# Substitutions in a nanobody directed at the flagellar chaperone FliS

The target is the flagellar secretion chaperone FliS from Bacillales.

Target sequence: MINSPYQKYQQSSVQTATSSQLVIMLYEGAIRFTKAGIEGIKKRNYEMANNNLKKAQAIIHELIASLNHNYEISKNLVVIYEYMLHLLIQSNVKKDEALANEVLEHLSELREAWKQAAKQSVGQLQTGAGSF

Starting nanobody, numbered sequentially rather than by an antibody scheme: EVQLVESGGGTVQPGGSLRLSCEVSGTISKIRIVGWDRQAPGKQRELVATIASTGRITYADSVKGRFAISRDKDKNTVYLEMNNLKPEDTAVYYCDVRDFSIRTLTSIRSWGQGTQVTVSS

Modelled complex:
Amino acid sequence: MINSPYQKYQQSSVQTATSSQLVIMLYEGAIRFTKAGIEGIKKRNYEMANNNLKKAQAIIHELIASLNHNYEISKNLVVIYEYMLHLLIQSNVKKDEALANEVLEHLSELREAWKQAAKQSVGQLQTGAGSF
Amino acid sequence: EVQLVESGGGTVQPGGSLRLSCEVSGTISKIRIVGWDRQAPGKQRELVATIASTGRITYADSVKGRFAISRDKDKNTVYLEMNNLKPEDTAVYYCDVRDFSIRTLTSIRSWGQGTQVTVSS
């Protein structure tokens, strides 16, 4: 009954669909705020840019705070999240939409990675008979 | 696929200075931590200093205030300035790179052959 850290995340997501859905909702919220921040930059509405880019940062901070740092996947996620925080901060300071667009790419990749992990957890439970 | 070449090691008297260089070539990663580890005879390999893609720097307590890590952004070269060297700094120093993948949520670690630093009276 030795579980990998990744399996513990998958099991938690399956048993509490709220956890998996909450993480995906946070990624989607961060995407929406980052898009609105980019729009503010494009329109030279720097109050809109600042407000929305800070909201995206707050979501990334919440994601970091929710991690169990005993697992290897969480250690990698911290580095990835801190990199995205850096890009959001620099995008806002410099009013550089290219940096925020990079964050959108990363958030989209993370959302898809999380959706794939959730599917694998459900598939395992449905096909548990007779397999390793 | 990532290649690391360390240079700048040598022998110096206590209190002296050395500058290590690490040239990083091969695959480029946007999310990367580059650093220096060292291994003294009979001891475990230990982290000395790191610099992340963000510019965030960390130091081991034993080298704080004496060592400085930096990066040449126009070249893939990372430096370790070592000042006020002590005999306990004698070790093989390894350049170390961790590349992070968002798609797989994994990291890959690579390191070079090492360069000898000897501090002797």

All structures described here are predicted, and the effects on binding are computed from them rather than measured.

1. The first design combines S53->Y and T54->P in the binder's CDR2. S53 only grazes target Y83, while T54 rests against target Y83 and H86. Predicted affinity stays about level with the starting design, which remains the running best. Y53 now lies against target Y83 and H86, and P54 makes no lasting contact, so the tyrosine may replace what the proline gives up. Elsewhere, binder K30 moves its salt bridge from target E102 to target E105.

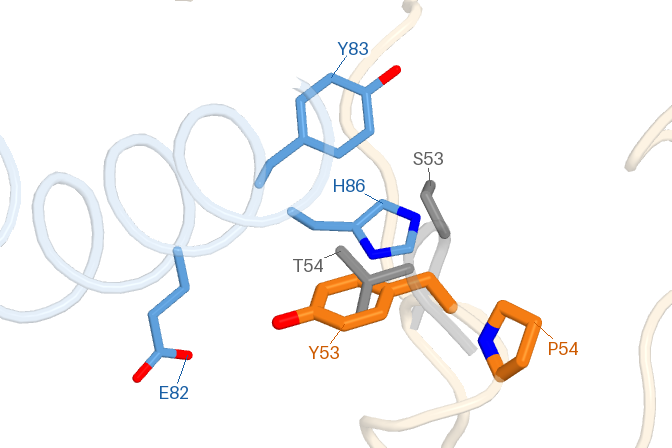
S53->Y and T54->P beside target E82, Y83 and H86, with old side chains in gray, new ones in orange and target residues in blue. In every panel, a dashed line is a polar contact in that particular model; the text counts only contacts that most of the models share.

2. This design pairs I31->Y in CDR1 with F100->M in CDR3. I31 contacts target I80 and Y83, and F100 contacts target N76 and V79. The pair is predicted to weaken binding greatly. Y31 hydrogen-bonds to target H106 but leaves Y83, M100 trades target V79 for I73 and L77, and the binder shifts. The larger side chain at position 31 may force this movement, although the two effects cannot be separated.

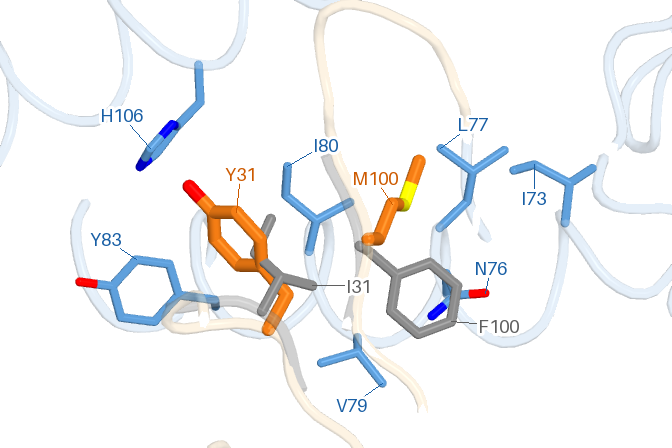
I31->Y and F100->M near target N76, V79, I80, Y83 and H106, with the old binder laid onto the new pose.

3. I102->F alters a CDR3 residue that sits among target I80, H106, E109 and L110. The result is expected to be a much worse binder. The ring keeps target I80, H106 and L110, leaves E109 and reaches Y83 and M84. These contacts alone do not explain the loss, but a rigid aromatic ring may be too bulky for a site that accommodates isoleucine.

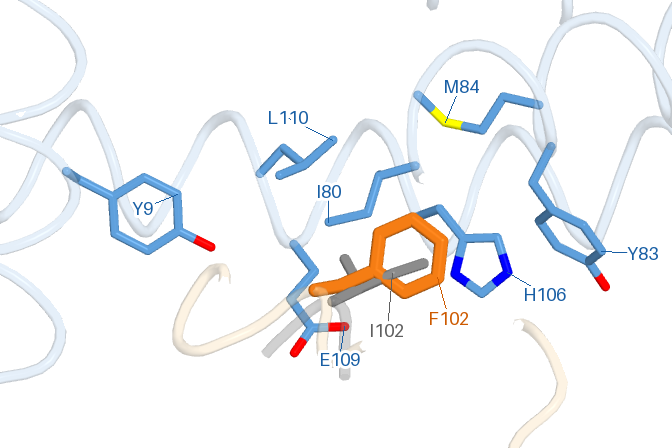
I102->F among target I80, Y83, M84, H106, E109 and L110.

4. Here I102->F is accompanied by K30->R in CDR1. K30 lies against target E102 and forms a salt bridge with it, while binder I102 occupies the site around target I80 and L110. In the binder, these substitutions sharply weaken predicted binding. The complex cannot be modelled reliably, so no new contacts can be assigned. The phenylalanine could account for the loss, given its effect alone.

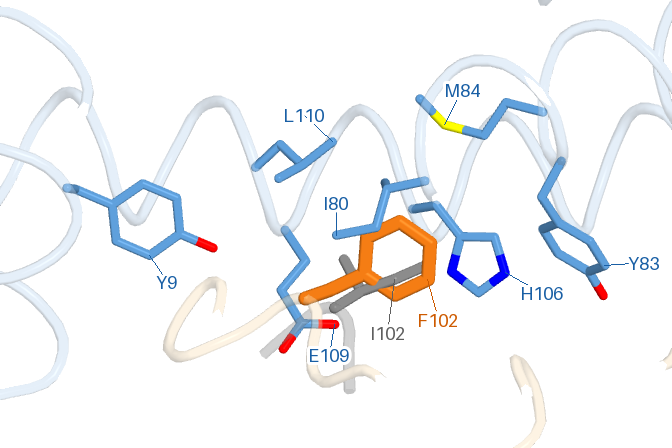
I102->F shown with target I80, Y83, M84, H106 and L110.

5. T54->Y places an aromatic ring where the binder's threonine touches target Y83 and H86. Predicted affinity improves, and this design becomes the running best. Y54 keeps both neighbours, extends to target V79 and E82, hydrogen-bonds to E82 and makes a backbone hydrogen bond with H86. Tyrosine probably suits this stretch of helix because its ring covers nonpolar surface while its hydroxyl can pair with a carboxylate.

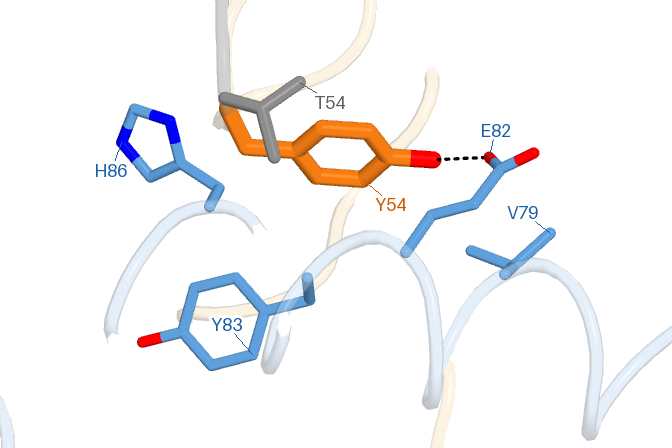
T54->Y beside target V79, E82, Y83 and H86.

6. I102->V shortens a binder side chain that, in the running best, contacts target I80, H106 and L110. The substitution leaves modelled binding essentially unchanged and is not carried forward. V102 holds the same target residues and also touches E109. A smaller branched aliphatic residue therefore appears sufficient here.

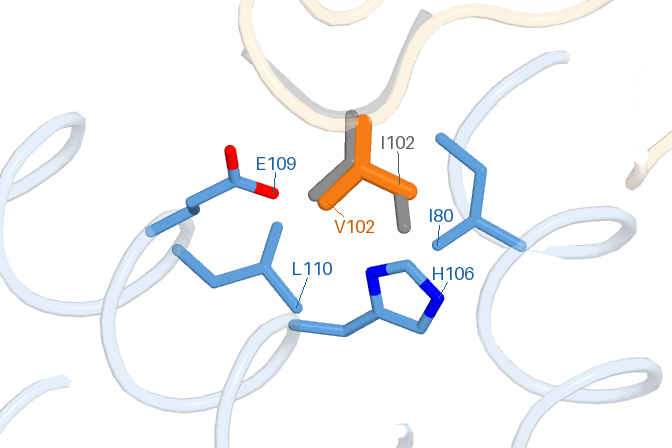
I102->V among target I80, H106, E109 and L110.

7. K30->H is combined with I102->F. Binder K30 forms the salt bridge to target E102, and binder I102 meets target I80, H106 and L110. The predictions indicate a far worse binder. H30 touches target Y83 and replaces the salt bridge with a hydrogen bond. F102 reaches target Y6, Y83 and M84 but leaves L110, and binder S107 loses its hydrogen bond to target N76. Bulk at position 102 is again the likely difficulty, though histidine may contribute.

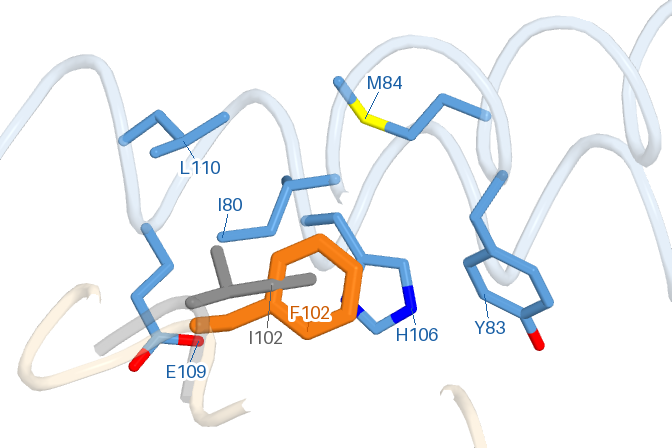
I102->F near target I80, Y83, M84, H106 and L110.

8. This design carries K30->R and R56->P. Both original residues form salt bridges, K30 with target E102 and R56 with target E82. Together the substitutions weaken predicted binding to the target. R30 preserves its bridge, whereas P56 has no stable partner. Loss of the charge pair with target E82 is the more plausible cause, perhaps compounded by proline constraining CDR2, but neither substitution is tested alone.

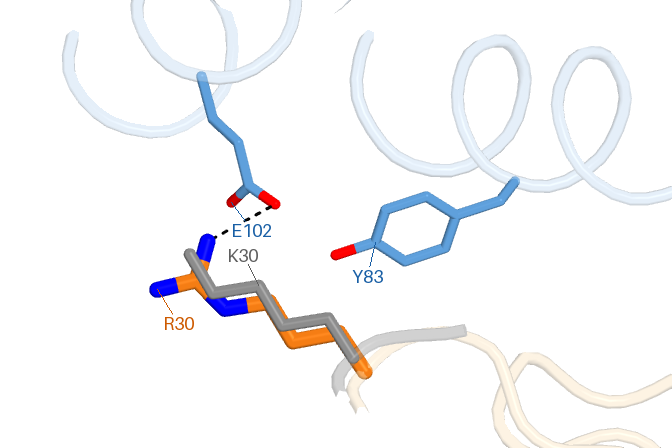
K30->R beside target Y83 and E102.

9. I33->T introduces a smaller, polar residue where CDR1 leans on target V79. Computed affinity falls below that of the running best. T33 no longer holds a steady contact with the target, and the hydrogen bond from binder S107 to target N76 also disappears. The target's valine probably needs a nonpolar partner long enough to reach it.

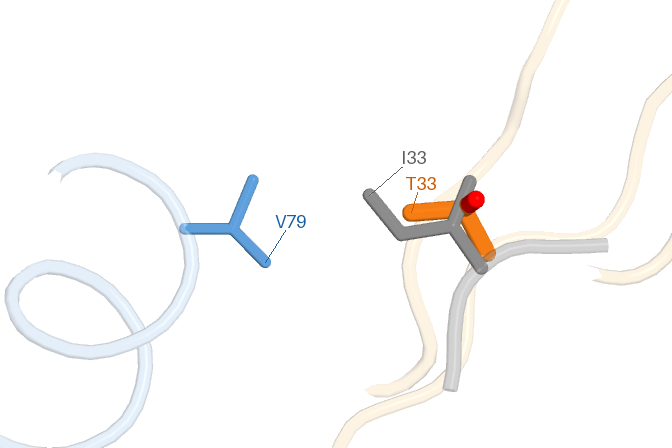
I33->T beside target V79.

10. Y54->K replaces the binder tyrosine that spans target V79, E82, Y83 and H86. The substitution is predicted to weaken binding substantially. K54 touches only target Y83 and H86, and the tyrosine's hydrogen bonds are gone. No salt bridge forms with target E82, which suggests that a flexible positive side chain cannot stand in for the ring and hydroxyl.

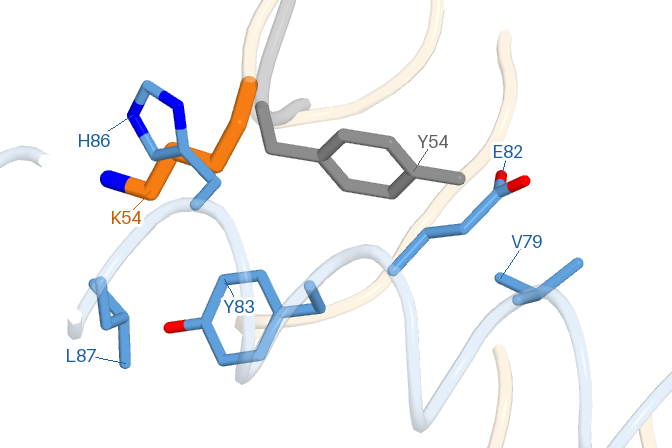
Y54->K near target V79, E82, Y83, H86 and L87.

11. Y54->T, I102->P and S107->P are made together. Y54 covers the target helix from V79 to H86, I102 contacts target I80, H106 and L110, and S107 hydrogen-bonds to target N76. This is expected to be a much poorer binder. On the target, T54 retains only Y83 and H86, P102 touches E109 and L110, and P107 merely brushes N76. The binder shifts, and its K30 salt bridge breaks. Removing the tyrosine probably contributes, and the prolines may distort CDR3.

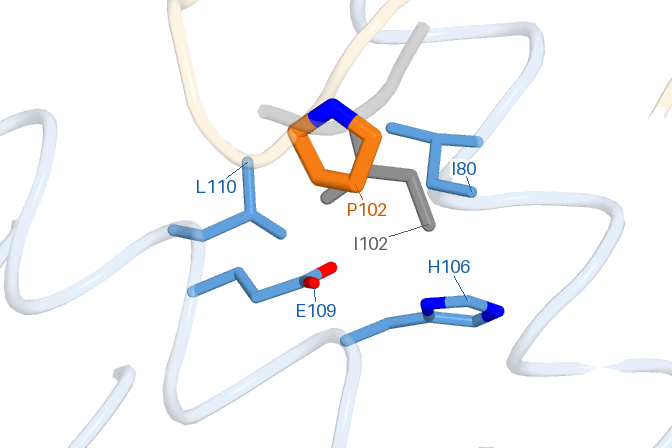
I102->P among target I80, H106, E109 and L110.

12. I31->F enlarges a CDR1 residue that rests on target Y83. This change in the binder greatly weakens modelled binding. F31 adds target I80 and H106, but the binder moves, losing the hydrogen bond from its Y54 to target E82 and the backbone bond from its L105 to target N76. As in the design containing I31->Y, an aromatic ring here seems to displace the binder at the expense of contacts elsewhere.

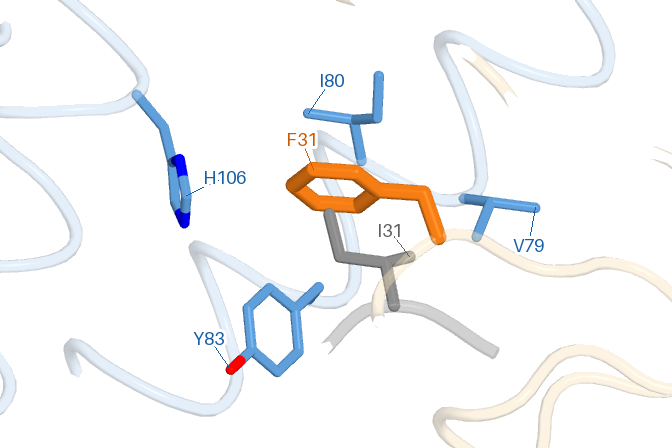
I31->F near target V79, I80, Y83 and H106.

13. F100->Y, I102->V and S107->K all lie in CDR3. F100 contacts target N76 and V79, I102 contacts target I80, H106 and L110, and S107 hydrogen-bonds to target N76. Predicted affinity rises, and all three substitutions pass into the running best. Y100 and V102 keep their predecessors' partners, while K107 exchanges the hydrogen bond for a salt bridge with target E72. That charge pair is a plausible source of the gain, but no design isolates it.

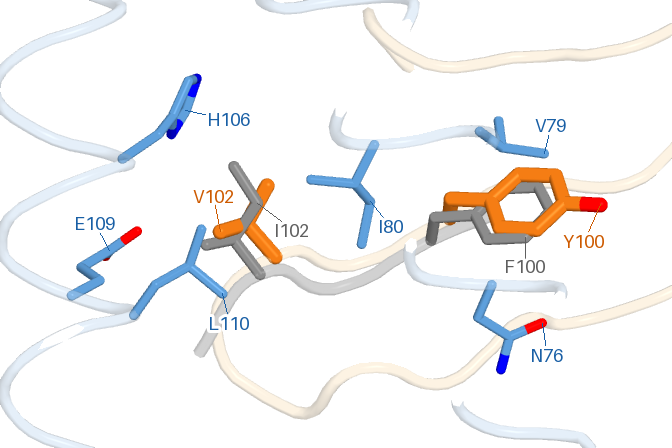
I102->V and F100->Y beside target N76, V79, I80, H106 and L110.

14. I31->L is paired with T104->S. Binder I31 touches target Y83, and T104 has no consistent contact. The pair is predicted to weaken binding. L31 spreads across target V79, I80 and Y83, and S104 just reaches target P5. Meanwhile binder K30 loses its salt bridge to target E102, and binder Y54 disengages from target E82. Position 31 may be sensitive to branching as well as size, although the serine cannot be excluded as a cause.

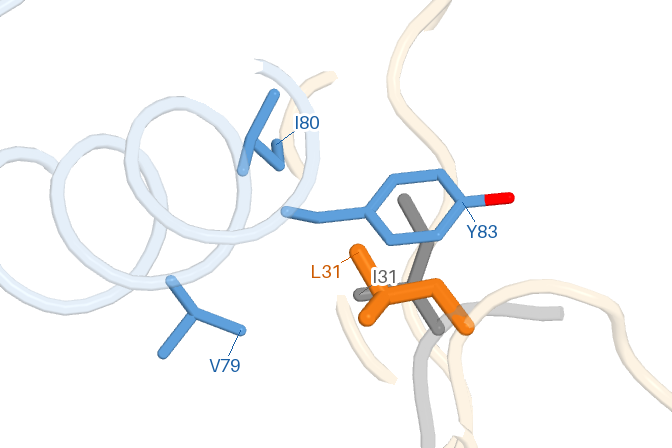
I31->L beside target V79, I80 and Y83.

15. K30->R, Y54->I and L105->N alter all three binding loops. K30 pairs with target E102, and Y54 engages target E82, Y83 and H86. L105 touches target I73 and makes a backbone hydrogen bond with target N76. The computed outcome is a far worse binder. No dependable arrangement of the complex emerges, so contacts cannot explain the result. Losing the tyrosine and placing a polar amide near nonpolar target residues may both be costly.

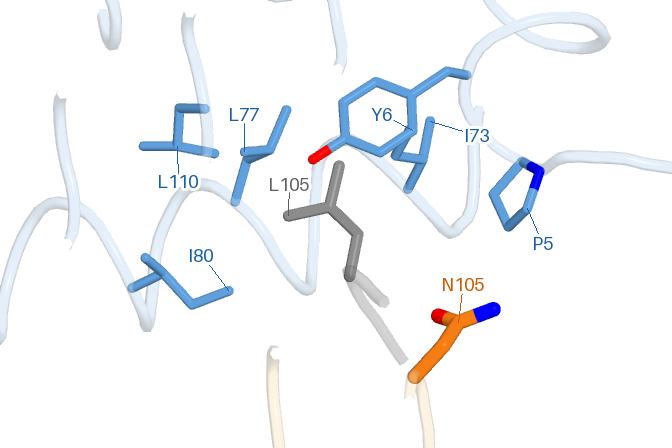
L105->N near target Y6, I73, L77 and L110, with the variant laid onto the earlier design's pose.

16. Y100->I exchanges the ring lying over target N76 and V79 for a branched aliphatic side chain. This substitution in the binder weakens predicted binding. I100 keeps both partners and adds target I80, which binder I31 now touches too. The contacts do not account for the decline, though a flat ring may fit this surface more closely.

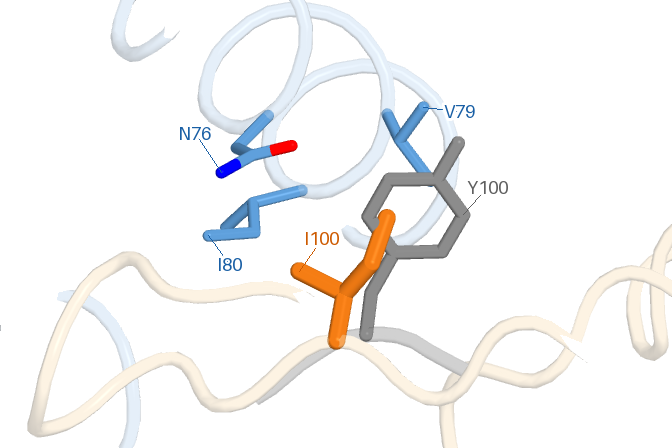
Y100->I beside target N76, V79 and I80.

17. Y54->T is combined with Y100->I, replacing the binder tyrosines that face target E82, Y83 and H86 and target N76 and V79, respectively. Predicted affinity drops far below that of the running best. I100 makes the same contacts as when introduced alone, while T54 fails to reach target E82, and binder R56 no longer lies closely against that glutamate. The loss exceeds that from Y100->I alone, supporting a separate contribution from Y54.

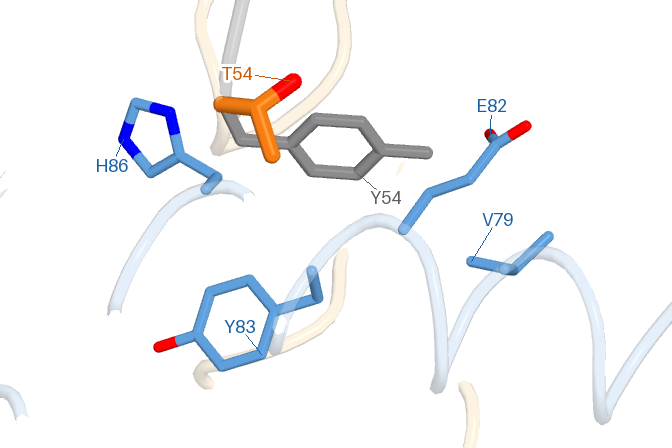
Y54->T beside target V79, E82, Y83 and H86.

18. R56->K is combined with L105->M. Binder R56 lies against target E82 in a salt bridge, and binder L105 touches target I73, with a backbone hydrogen bond to target N76. The pair is predicted to strengthen binding and joins the running best. K56 keeps the salt bridge. M105 retains leucine's contacts and extends to target Y6, L77, L110 and W114, while binder K107 gains a hydrogen bond to target N76. Flexible methionine probably fills this hydrophobic patch more fully, although its effect is not separated from the lysine's.

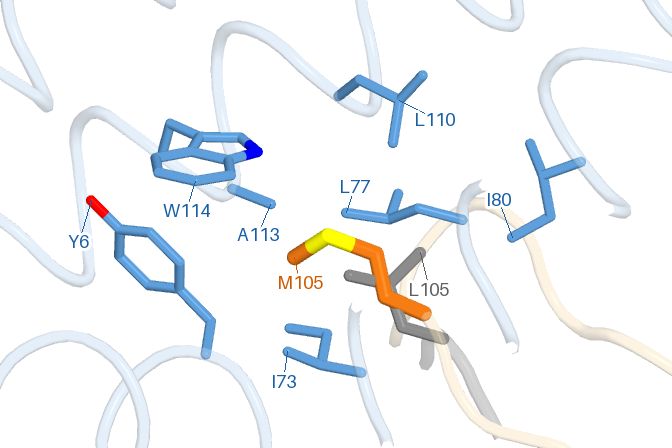
L105->M among target Y6, I73, L77, L110 and W114.

Design 18 is the best overall and is predicted to bind far better than the starting nanobody, with a confidently modelled interface. It carries T54->Y, R56->K, F100->Y, I102->V, L105->M and S107->K.

Final sequence: EVQLVESGGGTVQPGGSLRLSCEVSGTISKIRIVGWDRQAPGKQRELVATIASYGKITYADSVKGRFAISRDKDKNTVYLEMNNLKPEDTAVYYCDVRDYSVRTMTKIRSWGQGTQVTVSS

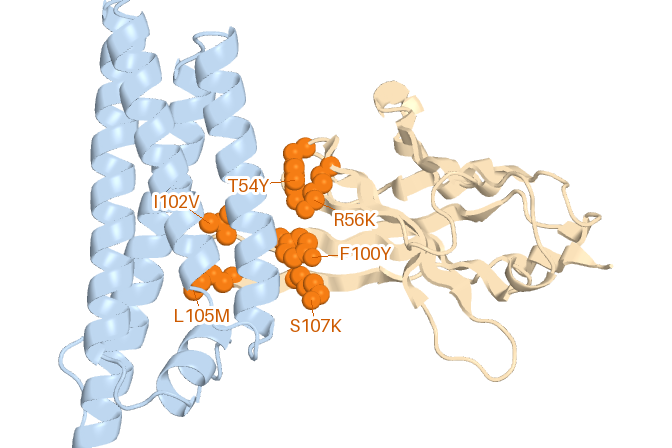
The final complex, with the target in pale blue, the binder in pale orange and side chains that differ from the start as orange spheres.

Against this helical face of FliS, the predictions favor closely fitted nonpolar side chains supported by charge pairs. The clearest preference is for tyrosine at binder position 54, against target E82, Y83 and H86. Isoleucines at binder positions 31 and 33 suit target Y83 and V79, and an aromatic ring at position 100 suits target N76 and V79. Binder position 102 takes valine or isoleucine among target I80, H106 and L110. On the less direct evidence of combined substitutions, the predictions also favor methionine at binder position 105, reaching toward target L77 and W114, and positive residues at binder positions 30, 56 and 107, opposite target E102, E82 and E72.

In the binder, the predictions disfavor aromatic bulk at positions 31 and 102, a short polar residue at 33, and removal of the ring at 54 or 100. Designs with leucine at 31, asparagine at 105, or proline at 56, 102 or 107 also fare poorly, though always alongside other substitutions. Additional contacts appear to help only when the binder keeps its position and its hold on the rest of the site.